# Reading an interface swap by swap: a minibinder for NifB

The target is NifB, a FeMo cofactor biosynthesis protein, or possibly one domain of it: MDVRRKVCKGEERKYYRFRFARFYGGVATADCTGCNLKCFFCWSWRPRDLLIGRFYSPMDVFEKLVGIAEKNGVNKVRISGNEPTLCEKHLLRVLELFQETDLLFILETNGTLLDERYVRKLSRFDNLHVRVSLKGTNEEEFRALTGTSGFQKQLDALKNLLDHGVSFHPAVMVSFSSKQNFERLLEELKEMDPHLVKSLEVEEVVPYPHVREKIREHLRKLRS

The starting design is a minibinder of 64 residues: MKEFETYDELVDYLRDEIRNSSEENREVFSDMLSFAKSFDPDEVVAAVITDDLDLFLLIKRPYR

A model of the two together, with the target as the first chain:
């Protein structure tokens, strides 16, 4: 939780980049700084570890994202980068501003902080969609990938989102999972709600051919 | 280490390296480009090339 004190300041939050991205058919993107996980192959590890960025107010973020969306003729915005849910007050204020627009707001999160209380607050926002990125298929894999425990918190987040009628879909990092473990996750998701499997997104880290053994070796070190 | 935020950034970098590199390194970059082109551009959401010329792609796609 030391990270929260460094990247959350009142209603302001630290961001390291604003950009247009091709994802979702085009999306205005705010990449926030700071995460509660230490994923082994985090694509934003440098801003995560060095806490790179500047503080922005909710209105500043709103104006930048609307400007990018208008410039590029798209109807989607997102907060991505590290972990948007770290700064709850800031996130809720941003969502309040976007509620007055016709833009789809996509929240990309690891979900580990999305307990029932937090999700209940998110359920007010009609134009919100949540992408929950599962870090592996079970607790053992979650620990190997992130360096901490918390897979059940991700499953609890999915249940909370479902129970409170928040639009969402799961994604799962599968590069380090056996077929059997992935199939077990599919069974768990199906038991929770069959639509979760239909909406499931797969994340893969695909190494050029000579790299796979290096990744396997790193994971062995994390487990030992 | 070189980080790429989009497929297009990766492809542009690899094309420049092929154009500007020695014959030995050109083959390595050409193989990387072929590998990257075997993926749907809309599914490749990030990439990294390390100083040792290892390439990693982050792929996101629907399960079905």
């Amino acid at each position: 939780m030391d990270v929260r004190r460094k990247v959350c300041k009142g209603e302001e939050r630290k961001y390291y980049r604003f950009r247009f991205a091709r994802f979702y058919g085009g999306v205005a993107t705010a990449d926030c700084t700071g995460c509660n996980l230490k994923c082994f192959f985090c694509w934003s590890w440098r801003p995560r570890d060095l806490l790179i960025g500047r503080f922005y107010s909710p209105m500043d973020v709103f104006e930048k994202l609307v400007g990018i969306a208008e410039k590029n003729g798209v109807n989607k915005v997102r907060i991505s980068g590290n972990e948007p849910t770290l700064c709850e007050k800031h996130l809720l204020r941003v969502l309040e501003l976007f509620q007055e627009t016709d833009l789809l707001f996509i929240l990309e999160t690891n979900g580990t902080l999305l307990d029932e209380r937090y999700v209940r607050k998110l359920s007010r926002f009609d134009n919100l969609h949540v992408r929950v990125s599962l870090k592996g298929t079970n607790e053992e894999e979650f620990r190997a990938l992130t360096g901490t425990s918390g897979f059940q918190k991700q499953l609890d987040a999915l249940k909370n989102l479902l129970d409170h009628g928040v639009s969402f879909h799961p994604a799962v990092m599968v590069s380090f999972s056996s077929k059997q473990n992935f199939e077990r996750l599919l069974e768990e998701l199906k038991e929770m709600d069959p639509h979760l499997v239909k909406s499931l997104e797969v994340e893969e880290v695909v190494p050029y051919p000579h790299v796979r053994e290096k990744i396997r070796e790193h994971l062995r070190k994390l487990r030992s | 280490m070189k980080e790429f935020e989009t497929y297009d950034e990766l492809v542009d970098y690899l094309r420049d390296e092929i154009r500007n590199s020695s014959e030995e390194n050109r083959e390595v970059f050409s193989d990387m480009l072929s590998f990257a082109k075997s993926f749907d551009p809309d599914e490749v959401v990030a990439a990294v090339i390390t100083d040792d010329l290892d390439l990693f792609l982050l792929i996101k796609r629907p399960y079905r």

The site centres on a stretch of the target from Leu200 to Tyr208, which pairs through backbone hydrogen bonds with the binder's third strand and the loop after it. Around this stretch the target offers a hydrophobic patch near Phe182, a charged cluster of Arg131, Glu201 and Glu203, the rings of Trp43 and Trp45, and a positive surface formed by Arg17, Arg19 and Arg22.

Every structure and outcome here is a prediction, with no experimental measurement behind it. Each candidate is made from the best design so far and compared with it.

## Tyr63 to Phe

In the computational model, does swapping Tyr63 to Phe tighten or loosen the complex? It loosens it.

Tyr63, in the binder's last loop, rests against target Phe182, Leu186, Val197, Leu200 and Val202, and its backbone bonds to that of Leu200. Phenylalanine lacks only the hydroxyl and looks suited to such oily neighbours, yet the candidate cannot be placed reliably on the target. The contacts do not explain why. Tyrosine stays.

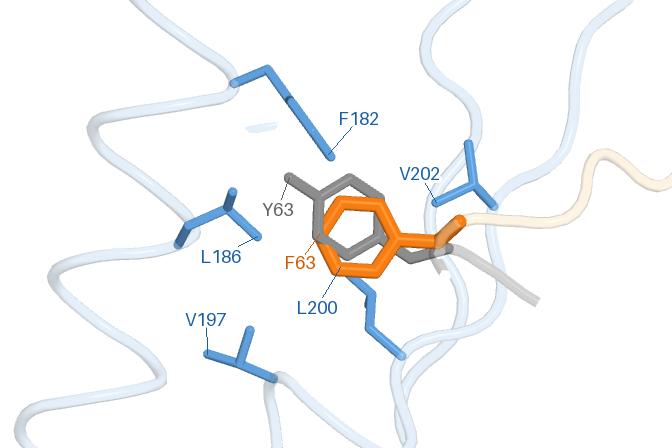
Tyr63 to Phe, with the old side chain gray, the new one orange, and target Phe182, Leu186, Val197, Leu200 and Val202 blue. Only one of the repeated predictions is pictured each time, with dashes for its possible hydrogen bonds; some don't hold up in repeat predictions, and the text doesn't count them.

## Tyr63 to Arg

Does Tyr63 to Arg disrupt the binder's association with the target? Yes, the predicted association is disrupted.

Again no dependable pose emerges. Arginine brings a flexible, charged side chain to a hydrophobic patch, where shedding its surrounding water is probably costly. The swap is dropped.

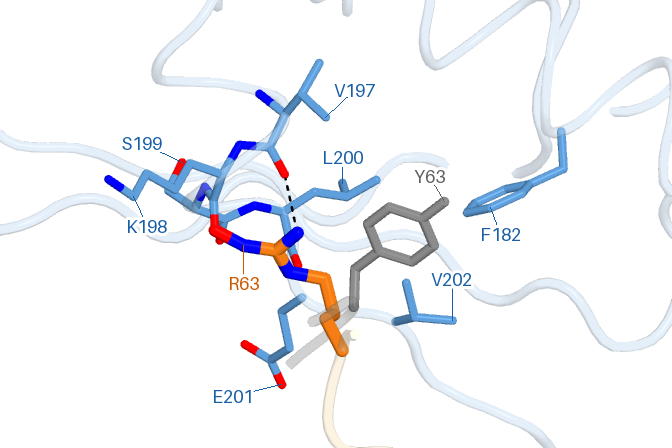
Tyr63 to Arg, near target Phe182, Val197, Leu200 and Val202.

## Lys60 to Leu

Is Lys60 to Leu an upgrade? No, it is a predicted downgrade.

Lys60, on the binder's third strand, lies against target Phe23, Arg131, Glu201 and Glu203. Removing its positive charge from beside Arg131 might seem helpful, but with leucine the binding arrangement becomes uncertain. A purely hydrocarbon side chain may be a poor match for such polar surroundings. The design keeps lysine.

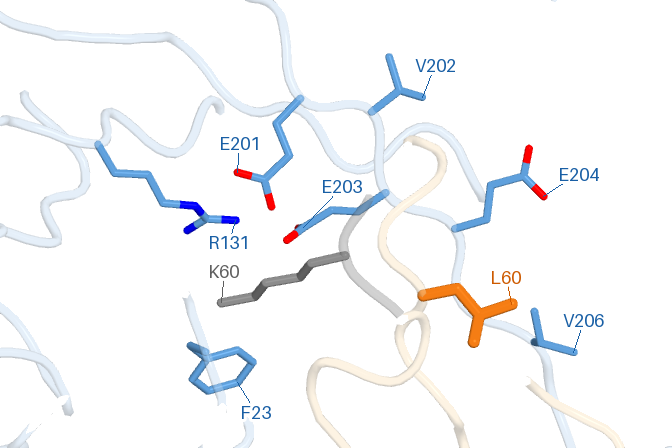
Lys60 to Leu, among target Phe23, Arg131, Glu201 and Glu203.

## Asp42 to Asn

Asp42 to Asn would impair recognition of the target. True? Not true; recognition is predicted to improve.

In a binder loop, Asp42 only grazes target Arg22. Its neutral counterpart asparagine brushes both Arg22 and Phe23, while elsewhere binder Arg61 settles against target Val202. These small changes offer no clear reason for the gain. Asn42 is carried forward.

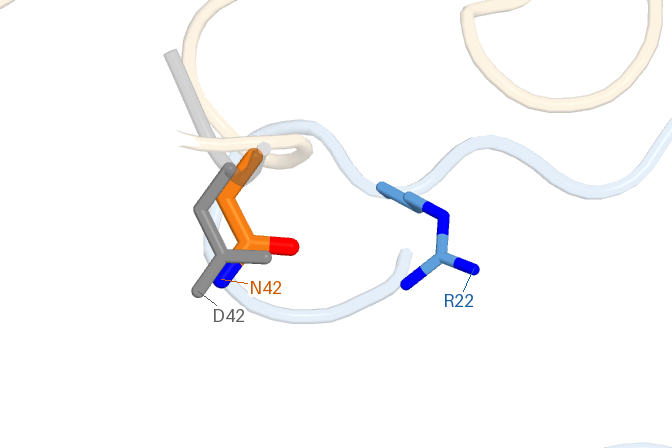
Asp42 to Asn, beside target Arg22.

## Leu58 to Val

Is the Leu58 to Val candidate a stronger binder? No, it is predicted to be weaker.

Leu58, on the binder's third strand, leans on target Trp43. Valine is also hydrophobic, though shorter, but this candidate yields no trustworthy pose, so there are no new contacts to explain the loss. It is set aside.

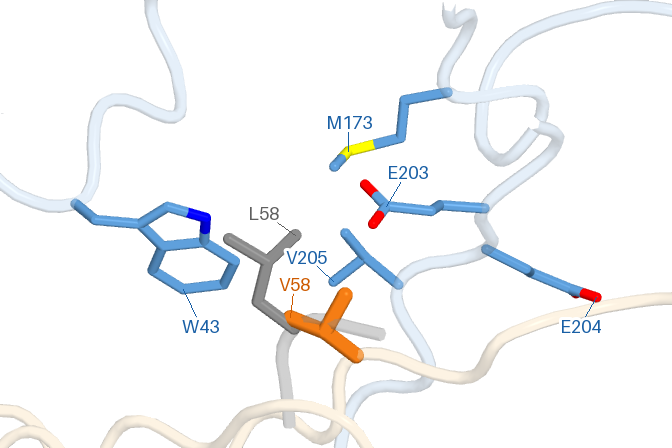
Leu58 to Val, with target Trp43, Met173 and Val205.

## Thr6 to Glu

Does Thr6 to Glu tighten or loosen the modelled complex? Neither; it holds about as well as before.

Thr6, in an early binder loop, makes only glancing contact with target Arg19. Glutamate could in principle pair with that arginine, but here it finds no lasting partner, and binder Arg61 loses its packing against target Val202. The swap is not taken up.

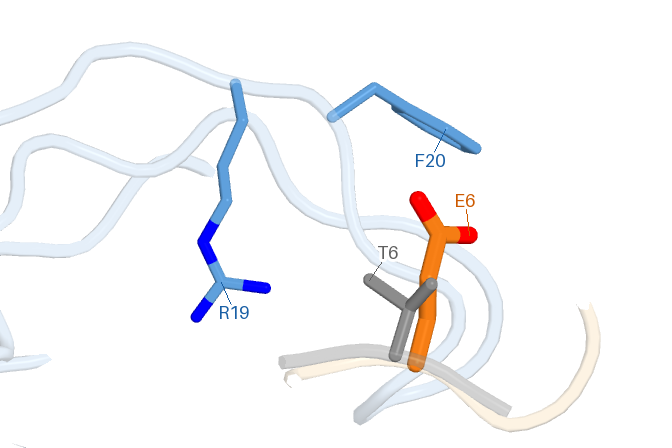
Thr6 to Glu, near target Arg19 and Phe20.

## Asp8 to Glu

Does Asp8 to Glu disrupt association with the target? No, the computed association is essentially unaffected.

Asp8, in the binder's first helix, forms a salt bridge with target Arg22. The longer glutamate keeps the bridge and also lies along the arginine, while binder Met32 meets target Tyr208. Either acid appears to supply the charge pairing, and the extra contact brings no evident benefit. Asp8 remains.

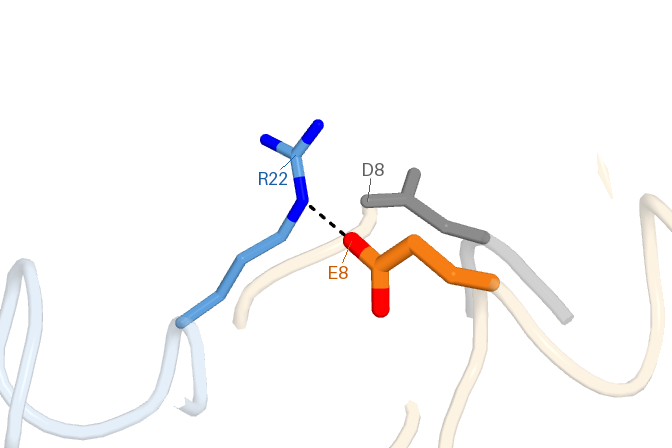
Asp8 to Glu, beside target Arg22.

## Glu3 to Gln and Lys60 to Ser

Are Glu3 to Gln and Lys60 to Ser, made together, an upgrade? Yes, a predicted upgrade.

On the binder's first strand, Glu3 hydrogen bonds to target Trp45, whereas Gln3 rests on target Trp43 and bonds to its backbone. At binder position 60, lysine holds a positive charge near target Arg131, whereas serine hydrogen bonds to Arg131 and Glu201. A small hydroxyl that can both donate and accept plausibly suits this mixture of charges.

Elsewhere, binder Glu5 gains a hydrogen bond to target Tyr16 and binder Glu9 a salt bridge with target Arg17, though binder Arg61 stops packing against target Val202. This comparison cannot divide the credit, and both swaps are kept.

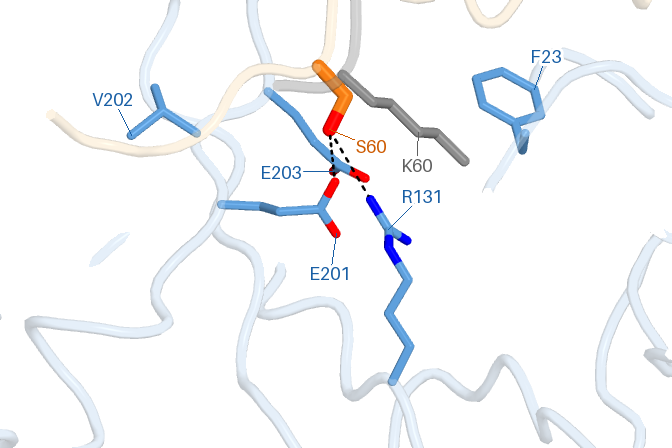
Lys60 to Ser, among target Phe23, Arg131, Glu201 and Glu203.

## Leu58 to Val and Arg61 to Tyr

Combining Leu58 to Val with Arg61 to Tyr would impair recognition. True? Not true; modelled recognition improves.

Binder Val58 touches target Trp43, as leucine does. Further along the third strand, Tyr61 preserves the backbone bond to target Val202, trades arginine's salt bridge with target Glu204 for a hydrogen bond, and packs against both residues. Binder Ser60 gains packing with target Glu201 but loses its bond to Arg131, and binder Gln3 lets go of the target's Trp43 backbone.

Since Val58 alone fares worse, it is tempting to credit the tyrosine ring. However, the surrounding design has changed and Tyr61 is not tested alone, so the gain belongs to the pair. Both go forward.

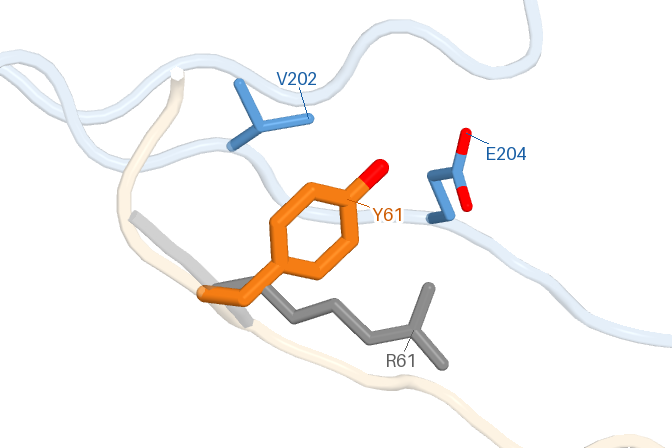
Arg61 to Tyr, alongside target Val202 and Glu204.

## Gln3 to Glu

Does reverting Gln3 to Glu make a stronger binder? No, it is expected to bind about as well.

By now binder Gln3 rests against target Trp45 and hydrogen bonds to it, and glutamate does the same. This hints that Ser60 matters more in the earlier paired swap, although Gln3 has different contacts there. Glutamine stays.

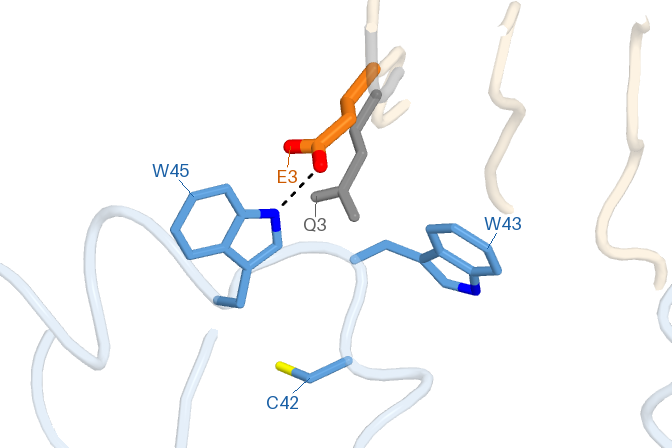
Gln3 to Glu, near target Cys42, Trp43 and Trp45.

## Leu55 to Ser

In the model, does Leu55 to Ser tighten or loosen the complex? Neither; its strength is about the same.

Leu55, early in the binder's third strand, packs against target Tyr208 and shares a backbone hydrogen bond with it. Serine only skims target Trp43, Val205, Val206 and Tyr208, and the binder shifts. Its Gln3 leaves target Trp45 to pack and hydrogen bond with Arg22, and its Glu5 loses the bond to target Tyr16. The new contacts may offset the lost ones. Leu55 is retained.

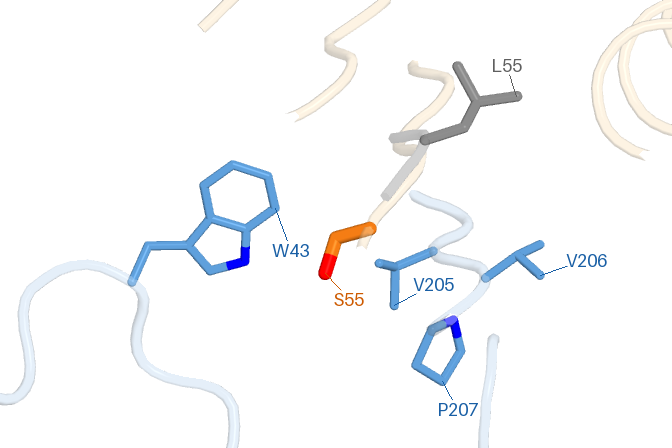
Leu55 to Ser, with the old binder laid onto the new pose beside target Trp43, Val205, Val206 and Pro207.

## Glu5 to Arg

Does Glu5 to Arg disrupt association? Yes, association is predicted to suffer.

In its binder loop, Glu5 forms a salt bridge with target Arg17 and hydrogen bonds to target Tyr16 and Ser44, though it sits near the target's negative Asp31. Arginine keeps those hydrogen bonds but puts a positive charge beside Arg17. Turning that attraction into repulsion is the likely cost, and Glu5 stays.

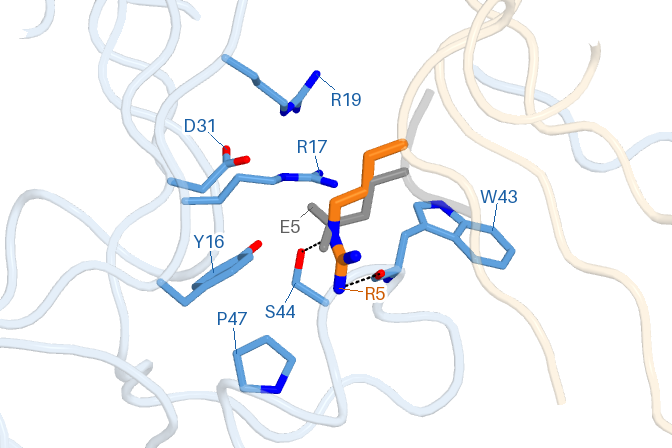
Glu5 to Arg, among target Tyr16, Arg17, Asp31 and Ser44.

## Thr6 to Glu

Is Thr6 to Glu an upgrade on the present design? Yes, the prediction is an upgrade.

Binder Thr6 still scarcely reaches target Arg19, but this time glutamate forms a salt bridge with it. The swaps adopted since the first attempt may have positioned the loop differently, a reminder that a swap's value depends on the design that receives it. Glu6 joins the best design so far.

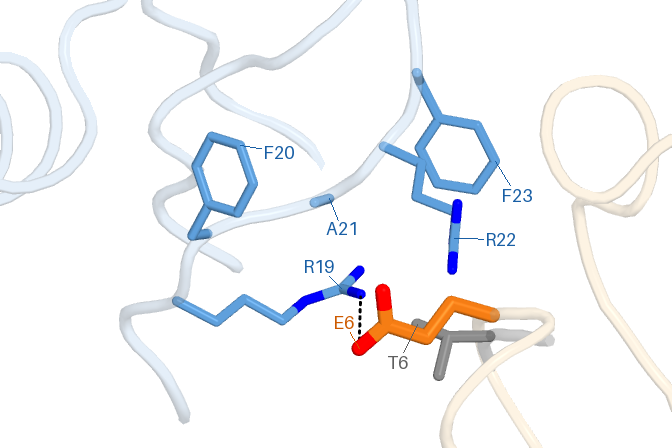
Thr6 to Glu, with the target stretch from Arg19 to Phe23.

## Phe35 to Trp

Phe35 to Trp would impair recognition. True? Not true; computed recognition improves.

Phe35, on the binder's second helix, covers target Pro207 and Tyr208. Tryptophan's larger ring system extends to target Val206 and Pro209 as well, and binder Met32 comes against Tyr208. Prolines sit well on aromatic faces, so broader nonpolar coverage probably explains the gain. Trp35 is kept.

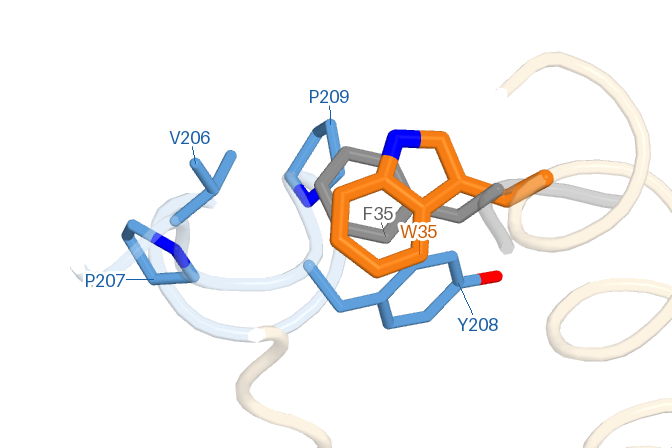
Phe35 to Trp, beside target Val206, Pro207, Tyr208 and Pro209.

## Ser60 to Glu

Is the Ser60 to Glu candidate a stronger binder? No, it is modelled as a weaker one.

Binder Ser60 touches target Phe23 and Glu201 and hydrogen bonds to the latter. Glutamate gains a salt bridge with target Arg131 but presses its charge against Glu201 and Glu203. The repulsion seems to outweigh the bridge, so serine remains.

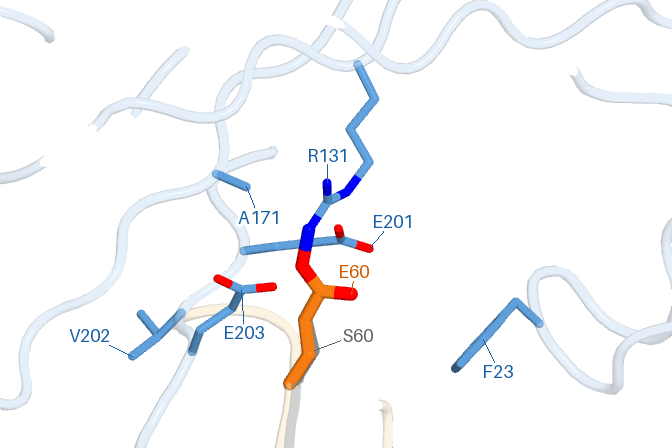
Ser60 to Glu, among target Phe23, Arg131, Glu201 and Glu203.

## Arg64 to Asp

Does Arg64 to Asp tighten or loosen the modelled complex? Neither; it is essentially unchanged.

Arg64, the binder's last residue, has no consistent contact with the target, and aspartate merely brushes target Lys198. Reversing a charge probably matters little so far out on the rim. Arg64 stays.

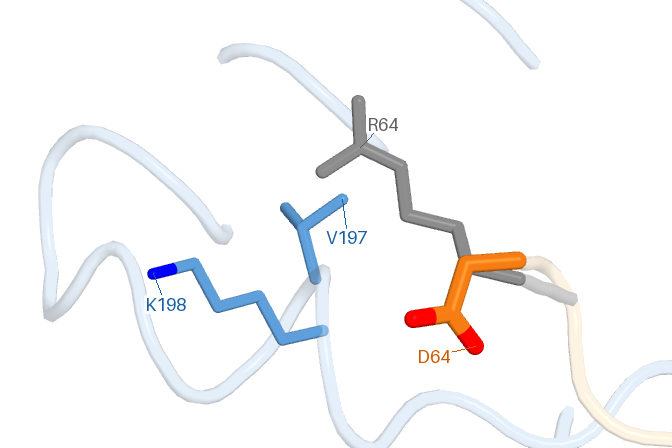
Arg64 to Asp, near target Val197 and Lys198.

## The final design and what NifB wants

The best design overall is: MKQFEEYDELVDYLRDEIRNSSEENREVFSDMLSWAKSFDPNEVVAAVITDDLDLFLVISYPYR

It carries Glu3 to Gln, Thr6 to Glu, Phe35 to Trp, Asp42 to Asn, Leu58 to Val, Lys60 to Ser and Arg61 to Tyr. It is predicted to bind far better than the starting design, and its interface is modelled with confidence.

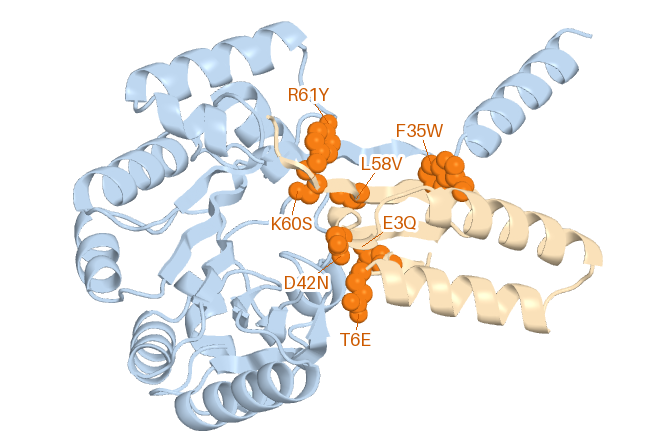
The whole final complex, with the target pale blue, the binder pale orange, and side chains that differ from the start as orange spheres.

The predictions favor a binder strand, here positions 55 to 61, that pairs its backbone with target Val202 through Tyr208 and has nonpolar packing around it. They favor tyrosine at binder position 63 for the target's Phe182 patch and a broad aromatic at 35 for target Val206 through Pro209. Hydrophobic binder residues at 46, 48 and 58 cover target Trp43, with Val58 favored only in the design that also has Tyr61.

Charge has to match each neighbourhood. The favored design sets acids at binder positions 5, 6, 8 and 9 against target Arg17, Arg19 and Arg22, but uses a small, neutral, polar residue at 60, where the target's charges are mixed. Asparagine is preferred to aspartate at binder position 42 for unclear reasons, while 3, 55 and 64 tolerate the alternatives tried.

The predictions argue against a positive charge at binder position 5, leucine or glutamate at 60, and replacing Tyr63 with arginine or even the closely related phenylalanine.